Reshaping a nanobody's interface with a bacterial DUF4258 protein

The target was a bacterial DUF4258 domain-containing protein, and the binder was a nanobody. All structures and outcomes here were computed rather than measured, so real binding may differ.

Target sequence: MQNRHNNLPIMFSSHAKDSMRKRGADEGDIIKTIQQSQWQEAKEGRFEAKLDFPYNKDWNKKHYSTKQVNPVFVIEQGRVVVITVYVFYFN

Starting nanobody: QVQLVESGGGLVQPGRSLRLSCAASGYTISSSANAWYRQAPGKQRELVASILRDGITLYADSVKGRFTISRDNGKNTVYLQMNSLKPEDTAVYYCNVQAKNYWGQGTQVTVSS

Structure prediction before any mutation:
């Protein structure tokens, strides 16, 4: 599944864009995560992927060494459609 | 059953080199991103280096230029070449498969004069 779909165009829903702004994920982070990490099946025909990034910056006035980006997405009409994204900051 | 087995740690003097290995079984390492983390006594764990599915590498600023992550898909093994070691590099080093959150047992690296 993933190998056949790994290089499909990636689209972002309006909900995903809101989540990105609120949680500090940009399109580049999400694209890398989808293309470069193994997909896992989620509920209702959805997929998710996770990737940790070296961060070493402040988020909401606290320092974190690592940012994990976790998009949830589907495959529709030859495209990856990002439904939402979770972001975790940790040391 | 997935297993990650780390090796290559030890005690070395500053300025010397070590090569860590992470041999995987039950999982094909080229199917995902792989990473090395480290945790020193009394400090928080930090991401040191990652190698992405297509071979792109990411490094923490503290090791950039000194450490090199690589992998050998034929041996299903991820490596961390650590050059110009400093006392600040002393830590337990952990191998990780990010998508599945699989971890090795850790291997101790001690850099001391």
């Amino acid at each position: 599944m993933q190998n056949r779909h790994n290089n499909l165009p990636i689209m972002f829903s309006s909900h995903a864009k809101d989540s990105m702004r609120k949680r500090g994920a940009d399109e580049g982070d999400i694209i890398k995560t989808i293309q470069q990490s193994q997909w896992q099946e989620a509920k209702e025909g959805r997929f998710e992927a996770k990737l940790d990034f070296p961060y070493n910056k402040d988020w909401n006035k606290k320092h974190y060494s690592t940012k994990q980006v976790n998009p949830v997405f589907v495959i529709e009409q030859g495209r990856v459609v990002v439904i939402t994204v979770y972001v975790f900051y940790f040391n | 059953q997935v297993q990650l087995v780390e090796s290559g740690g030890g005690l070395v003097q500053p300025g010397r080199s070590l090569r860590l290995s992470c041999a995987a079984s039950g999982y094909t390492i080229s199917s995902s991103a792989n990473a090395w983390y480290r945790q020193a006594p009394g400090k928080q764990r930090e991401l040191v280096a990652s190698i992405l599915r297509d071979g792109i590498t990411l490094y923490a600023d503290s090791v950039k230029g000194r450490f090199t992550i690589s992998r050998d898909n034929g041996k299903n093994t991820v490596y961390l070449q650590m050059n110009s070691l400093k006392p600040e590099d002393t830590a337990v080093y952990y191998c990780n498969v990010q998508a599945k959150n699989y971890w090795g047992q850790g291997t101790q690296v001690t850099v001391s004069s």

Residues are numbered sequentially along each chain, not by an antibody scheme. In the starting model, the binder's CDR1 loop lay against target Q36, S37 and Q38, while CDR2 gathered around Q36 and reached L51, F53 and P54. Q98 in the binder's CDR3 met the target strand at L51 and D52, and framework residues Y37 and L47 also touched that strand.

Round 1. The substitutions were S31N in CDR1 and L52F in CDR2. S31 had grazed target Q38, and L52 had rested against target Q36 and L51. The predicted interaction suffered badly, and the variant could not be placed reliably. Phenylalanine may have been too bulky, though either change could have been responsible.

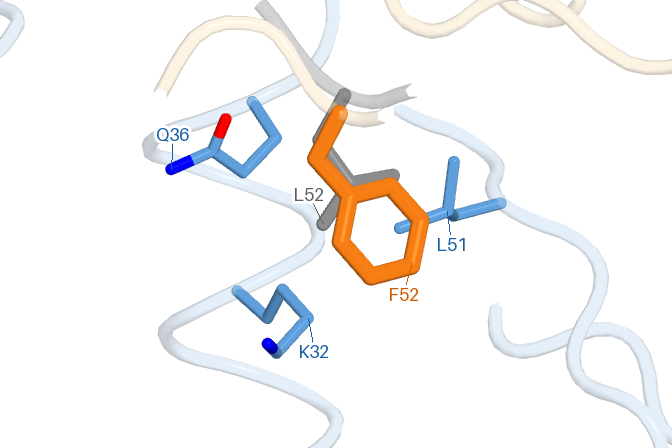
Binder L52F beside target K32, Q36 and L51, with the old side chain gray, the new one orange and target residues blue. Only one of the repeated predictions is pictured each time, with dashes for its possible hydrogen bonds; some don't hold up in repeat predictions, and the text doesn't count them.

Round 2. I29F and S31T changed CDR1, where I29 had no stable target contact and S31 only brushed target Q38. Predicted binding improved, making this the best design so far. T31 hydrogen-bonded to Q38, while binder Y27 and S32 lost their bonds to it. Binder I56 and A99 gained contact with target Q36 and K50, respectively. F29 found no steady partner, so any contribution from it was probably indirect.

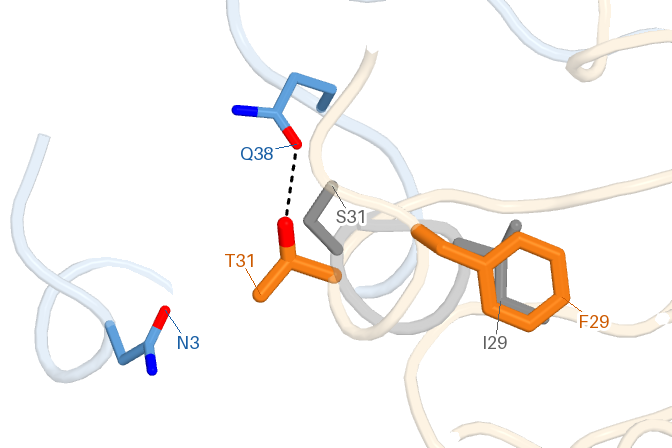
Binder S31T and I29F with target N3 and Q38.

Round 3. S50R replaced a CDR2 serine that skimmed target D52. Q98T replaced the glutamine that lay against target L51 and D52 and hydrogen-bonded to the D52 backbone. This variant was predicted to bind far worse, and no dependable arrangement emerged. Threonine may have been too short for that bond, or arginine too large for its site.

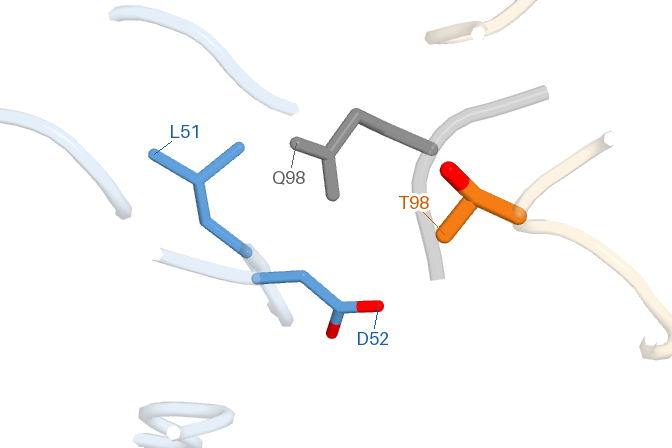
Binder Q98T with target L51 and D52.

Round 4. Q98Y changed the same backbone-bonding glutamine, alongside K100T at a CDR3 position on the fringe of target Q40. The complex was expected to be much looser than with the best design so far. Its geometry was uncertain, but a rigid ring would probably struggle to mimic glutamine's flexible amide.

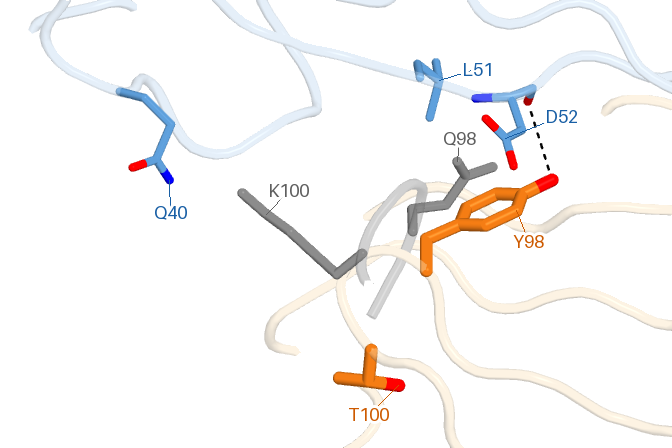
Binder Q98Y and K100T with target Q40, L51 and D52.

Round 5. R53N and Y59H altered CDR2. R53 had leaned on target Q36 and shared a backbone hydrogen bond with it, while Y59 hardly reached target P54. The modelled complex bound much less tightly and had no clear docking position. Losing arginine's long side chain was one plausible cause.

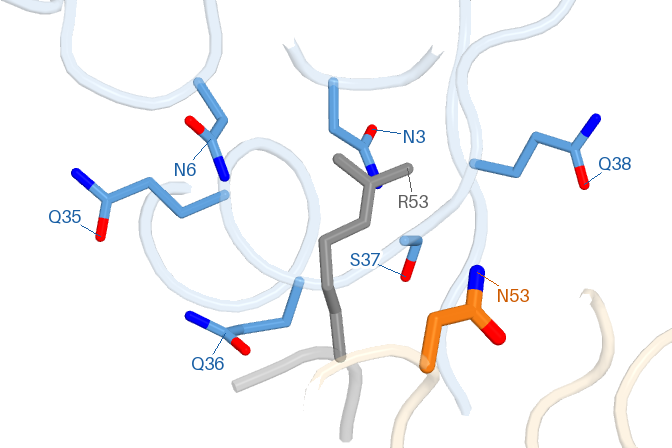
Binder R53N with target N3, N6 and Q35 through Q38.

Round 6. L58N replaced a CDR2 leucine resting on target F53, and Q98L removed the amide bonded to target D52. Predicted binding went down sharply, leaving no trustworthy contacts to inspect. Both changes plausibly mismatched the surface: one put a polar group against an aromatic ring, and the other left a side chain unable to hydrogen-bond.

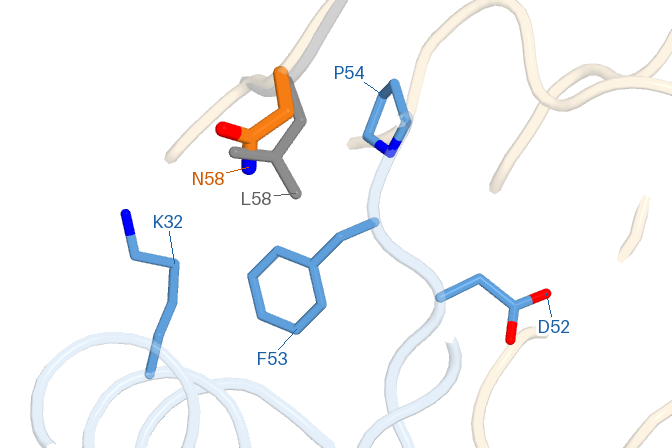
Binder L58N, overlaid on the earlier design's pose, with target K32, D52, F53 and P54.

Round 7. R53P and L58I changed the residues lying against target Q36 and F53, respectively. The predicted interaction suffered. I58 touched both F53 and P54, and P53 still met Q36, but its backbone bond was gone. Proline lacks a backbone NH and restricts loop shape, either of which could explain that loss.

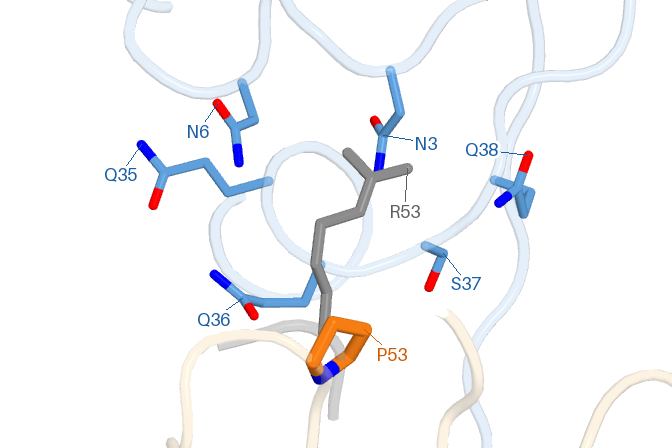
Binder R53P with target N3, N6 and Q35 through Q38.

Round 8. L52E and L58H replaced two leucines, the first nestled among target K32, Q36 and L51, the second against F53. Computed binding worsened greatly, with no reliable placement. These sites probably favored nonpolar packing, and burying glutamate's charge would be costly even near a lysine.

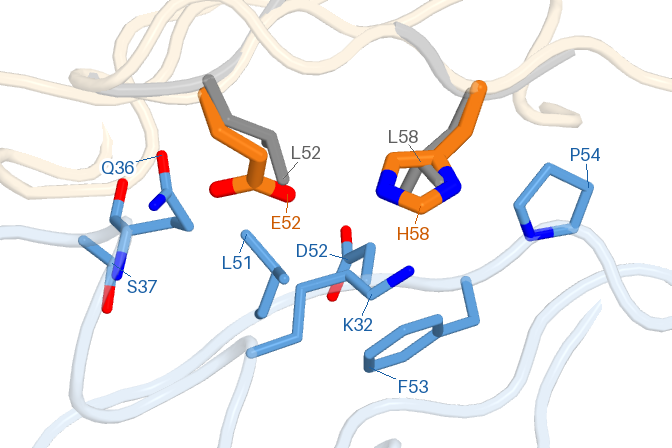
Binder L52E and L58H, overlaid on the earlier design's pose, with target K32, Q36, L51 and F53.

Round 9. R53I changed the arginine on target Q36, and A99G removed a CDR3 methyl group that touched target K50. The variant was predicted to bind worse. I53 kept both packing and a backbone bond with Q36, but G99 scarcely reached the target, and binder I56 lost its packing on Q36. Those losses may have outweighed new contacts from binder T31 and L58.

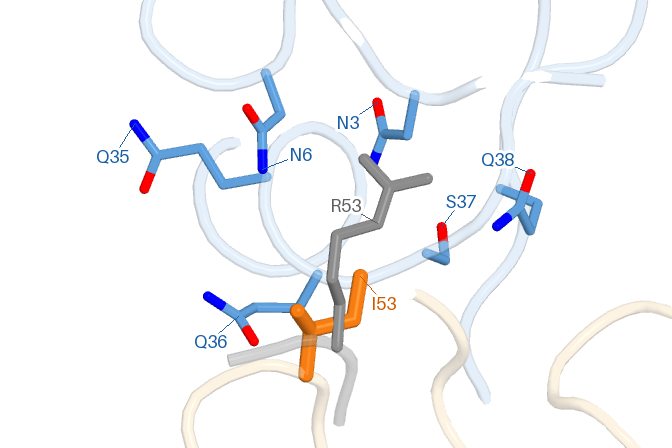
Binder R53I with target N3, N6 and Q35 through Q38.

Round 10. I56S and Y59W changed CDR2, where I56 had pressed on target Q36 and Y59 had grazed P54. The complex was predicted to be tighter, and both substitutions were carried forward. Neither new side chain did more than brush the target, and binder T31 lost its bond to Q38. However, binder R53 gained packing and a hydrogen bond with target Q2, and L58 reached P54, suggesting a benefit through neighboring residues.

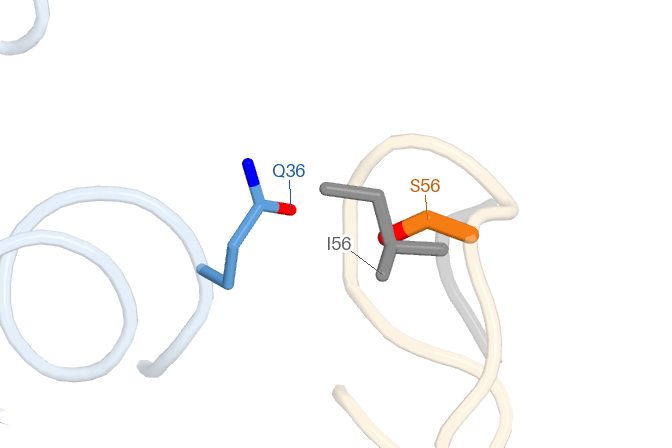
Binder I56S with target Q36.

Round 11. D54L replaced a CDR2 aspartate that sat against target Q36 and bonded to it through both backbone and side chain. K100S replaced the lysine skimming target Q40. The modelled complex bound more tightly, and this became the best design so far. L54 kept the packing and backbone bond, while S100 had no lasting contact. Binder R53 traded its bond to target Q2 for bonds to N6 and the Q35 backbone, and also met S37, which may explain the gain.

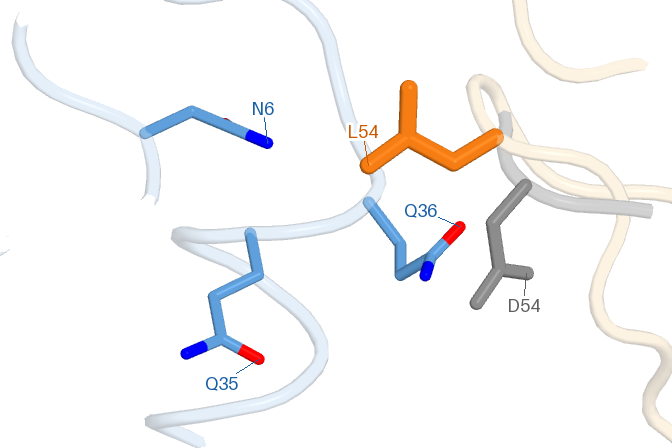
Binder D54L with target N6, Q35 and Q36.

Round 12. R53K came with S56D. By now R53 touched target Q2, N3, N6 and Q35 through S37, and S56 hydrogen-bonded to Q36. Predicted binding stayed about level, and the pair was not kept. K53 retained only N6 and Q36 as partners, while D56 both bonded to and rested against Q36. Lysine, also long and positive, may have covered part of arginine's role.

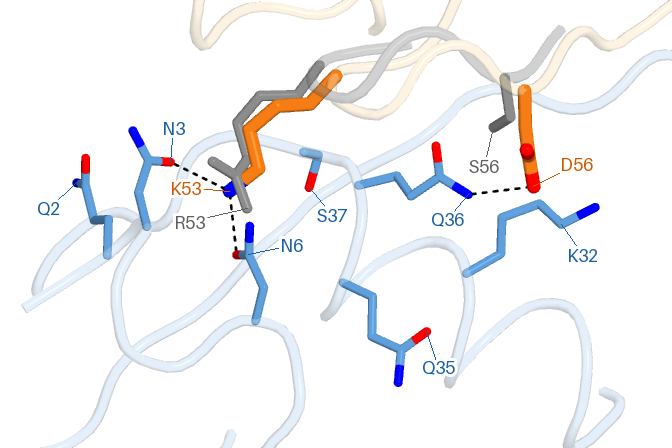
Binder R53K and S56D with target Q2, N3, N6 and Q36.

Round 13. L52Q changed the leucine among target K32, Q36 and L51, and A99F changed the alanine against K50 and L51. The computed interaction suffered severely, with no convincing fit. Added polarity at binder position 52 or added bulk at 99 could have disturbed the packing around target L51.

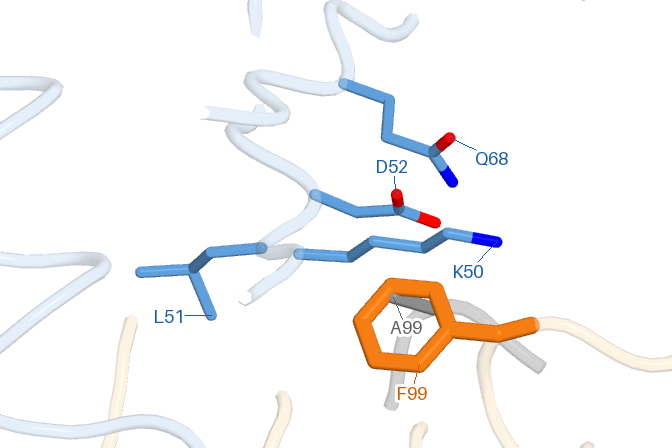
Binder A99F with target K50, L51, D52 and Q68.

Round 14. Q98L and A99K replaced the CDR3 pair covering target K50 through D52. Predicted binding worsened steeply, and the binder's position was unresolved. As in round 6, leucine could not supply glutamine's hydrogen bond, and the new lysine may also have been repelled by target K50.

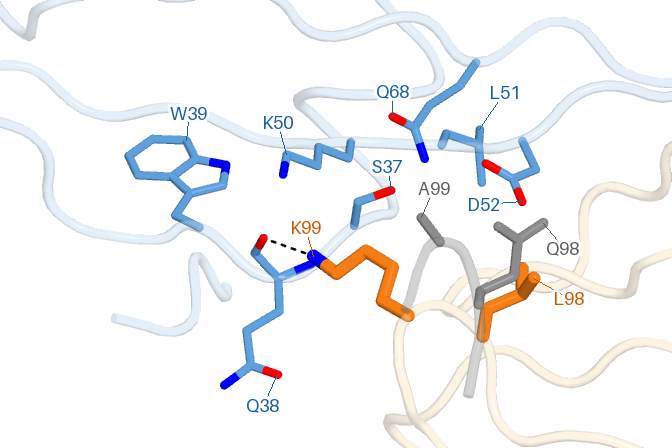
Binder A99K and Q98L with target K50, L51 and D52.

Round 15. A33I in CDR1 and W59K in CDR2 changed residues in only glancing contact with target Q36 and P54, respectively. The variant was expected to bind far worse and could not be positioned with confidence. Such light contacts did not explain so large a drop.

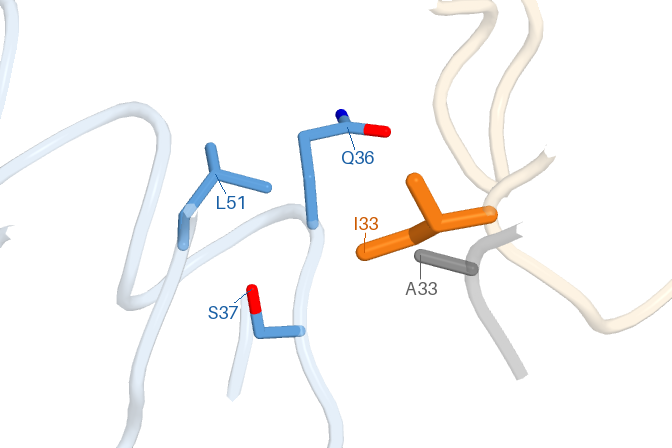
Binder A33I with target Q36, S37 and L51.

Round 16. L52F was paired with A99G. Both old residues had touched target L51, with L52 also meeting K32 and Q36, and A99 meeting K50. The predicted complex was much looser and lacked a settled arrangement. Each substitution had already appeared in a weaker variant, consistent with crowding at 52, lost packing at 99, or both.

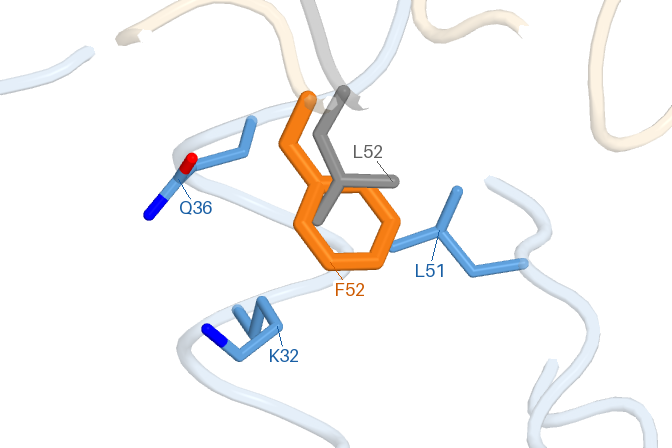
Binder L52F with target K32, Q36 and L51.

Round 17. R53G removed the side chain bridging the target's N-terminal helix and Q36 region, while L58D replaced the leucine against target K32, L51, F53 and P54. The modelled complex bound far less tightly, with no credible placement. Likely causes were the loss of arginine's contacts and a charge facing a largely nonpolar patch.

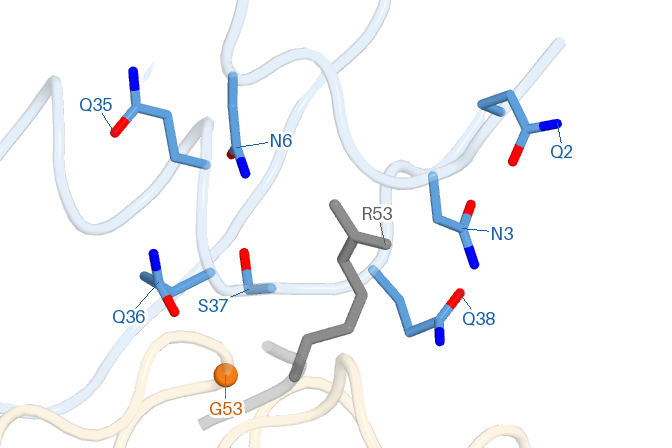
Binder R53G with target Q2, N3, N6 and Q35 through Q38.

Round 18. S32T changed a CDR1 serine that brushed target Q38, and L52Y changed the leucine against K32, Q36 and L51. Predicted binding fell a long way. Y52 kept those partners and T32 had no steady contact, while binder L58 lost touch with target L51. The larger ring may have crowded its neighbor, though its effect was not isolated.

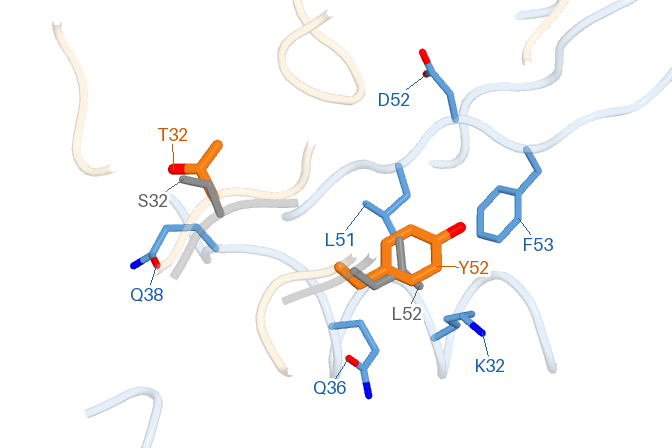
Binder L52Y and S32T with target K32, Q36, Q38 and L51.

The best design overall came from round 11 and carried I29F, S31T, D54L, I56S, Y59W and K100S. It had a confidently modelled interface and was predicted to bind far better than the start.

Final nanobody: QVQLVESGGGLVQPGRSLRLSCAASGYTFSTSANAWYRQAPGKQRELVASILRLGSTLWADSVKGRFTISRDNGKNTVYLQMNSLKPEDTAVYYCNVQASNYWGQGTQVTVSS

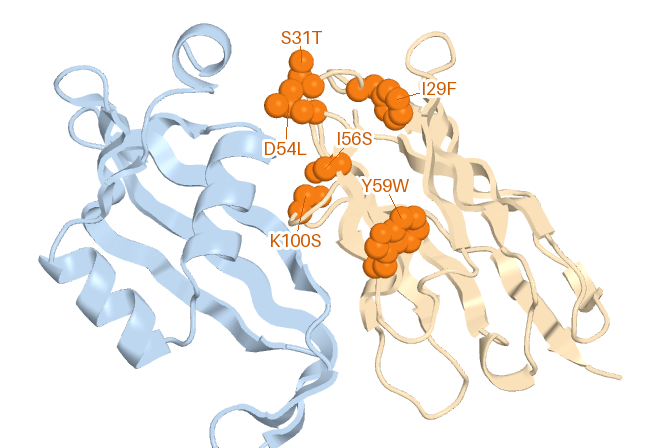
The final complex, with the target pale blue, the binder pale orange and side chains that differ from the start as orange spheres.

The predictions favored a binder that held both target Q36 and the K50 to P54 strand. On the binder, that meant medium-sized nonpolar side chains at 52 and 58, glutamine at 98 to bond with the target backbone, and a small alanine at 99. Position 53 suited a long, positive residue able to make a backbone bond to Q36, while 54 accepted leucine and 56 a small polar residue. Framework Y37, Q44, R45 and L47 completed the interface but were never varied.

The predicted gains came from substitutions around this core. The changes to avoid were aromatic or polar residues at 52, polar ones at 58, replacements for Q98 or A99, and shorter, uncharged residues at 53. Because substitutions always came in pairs, each of these preferences remains an inference.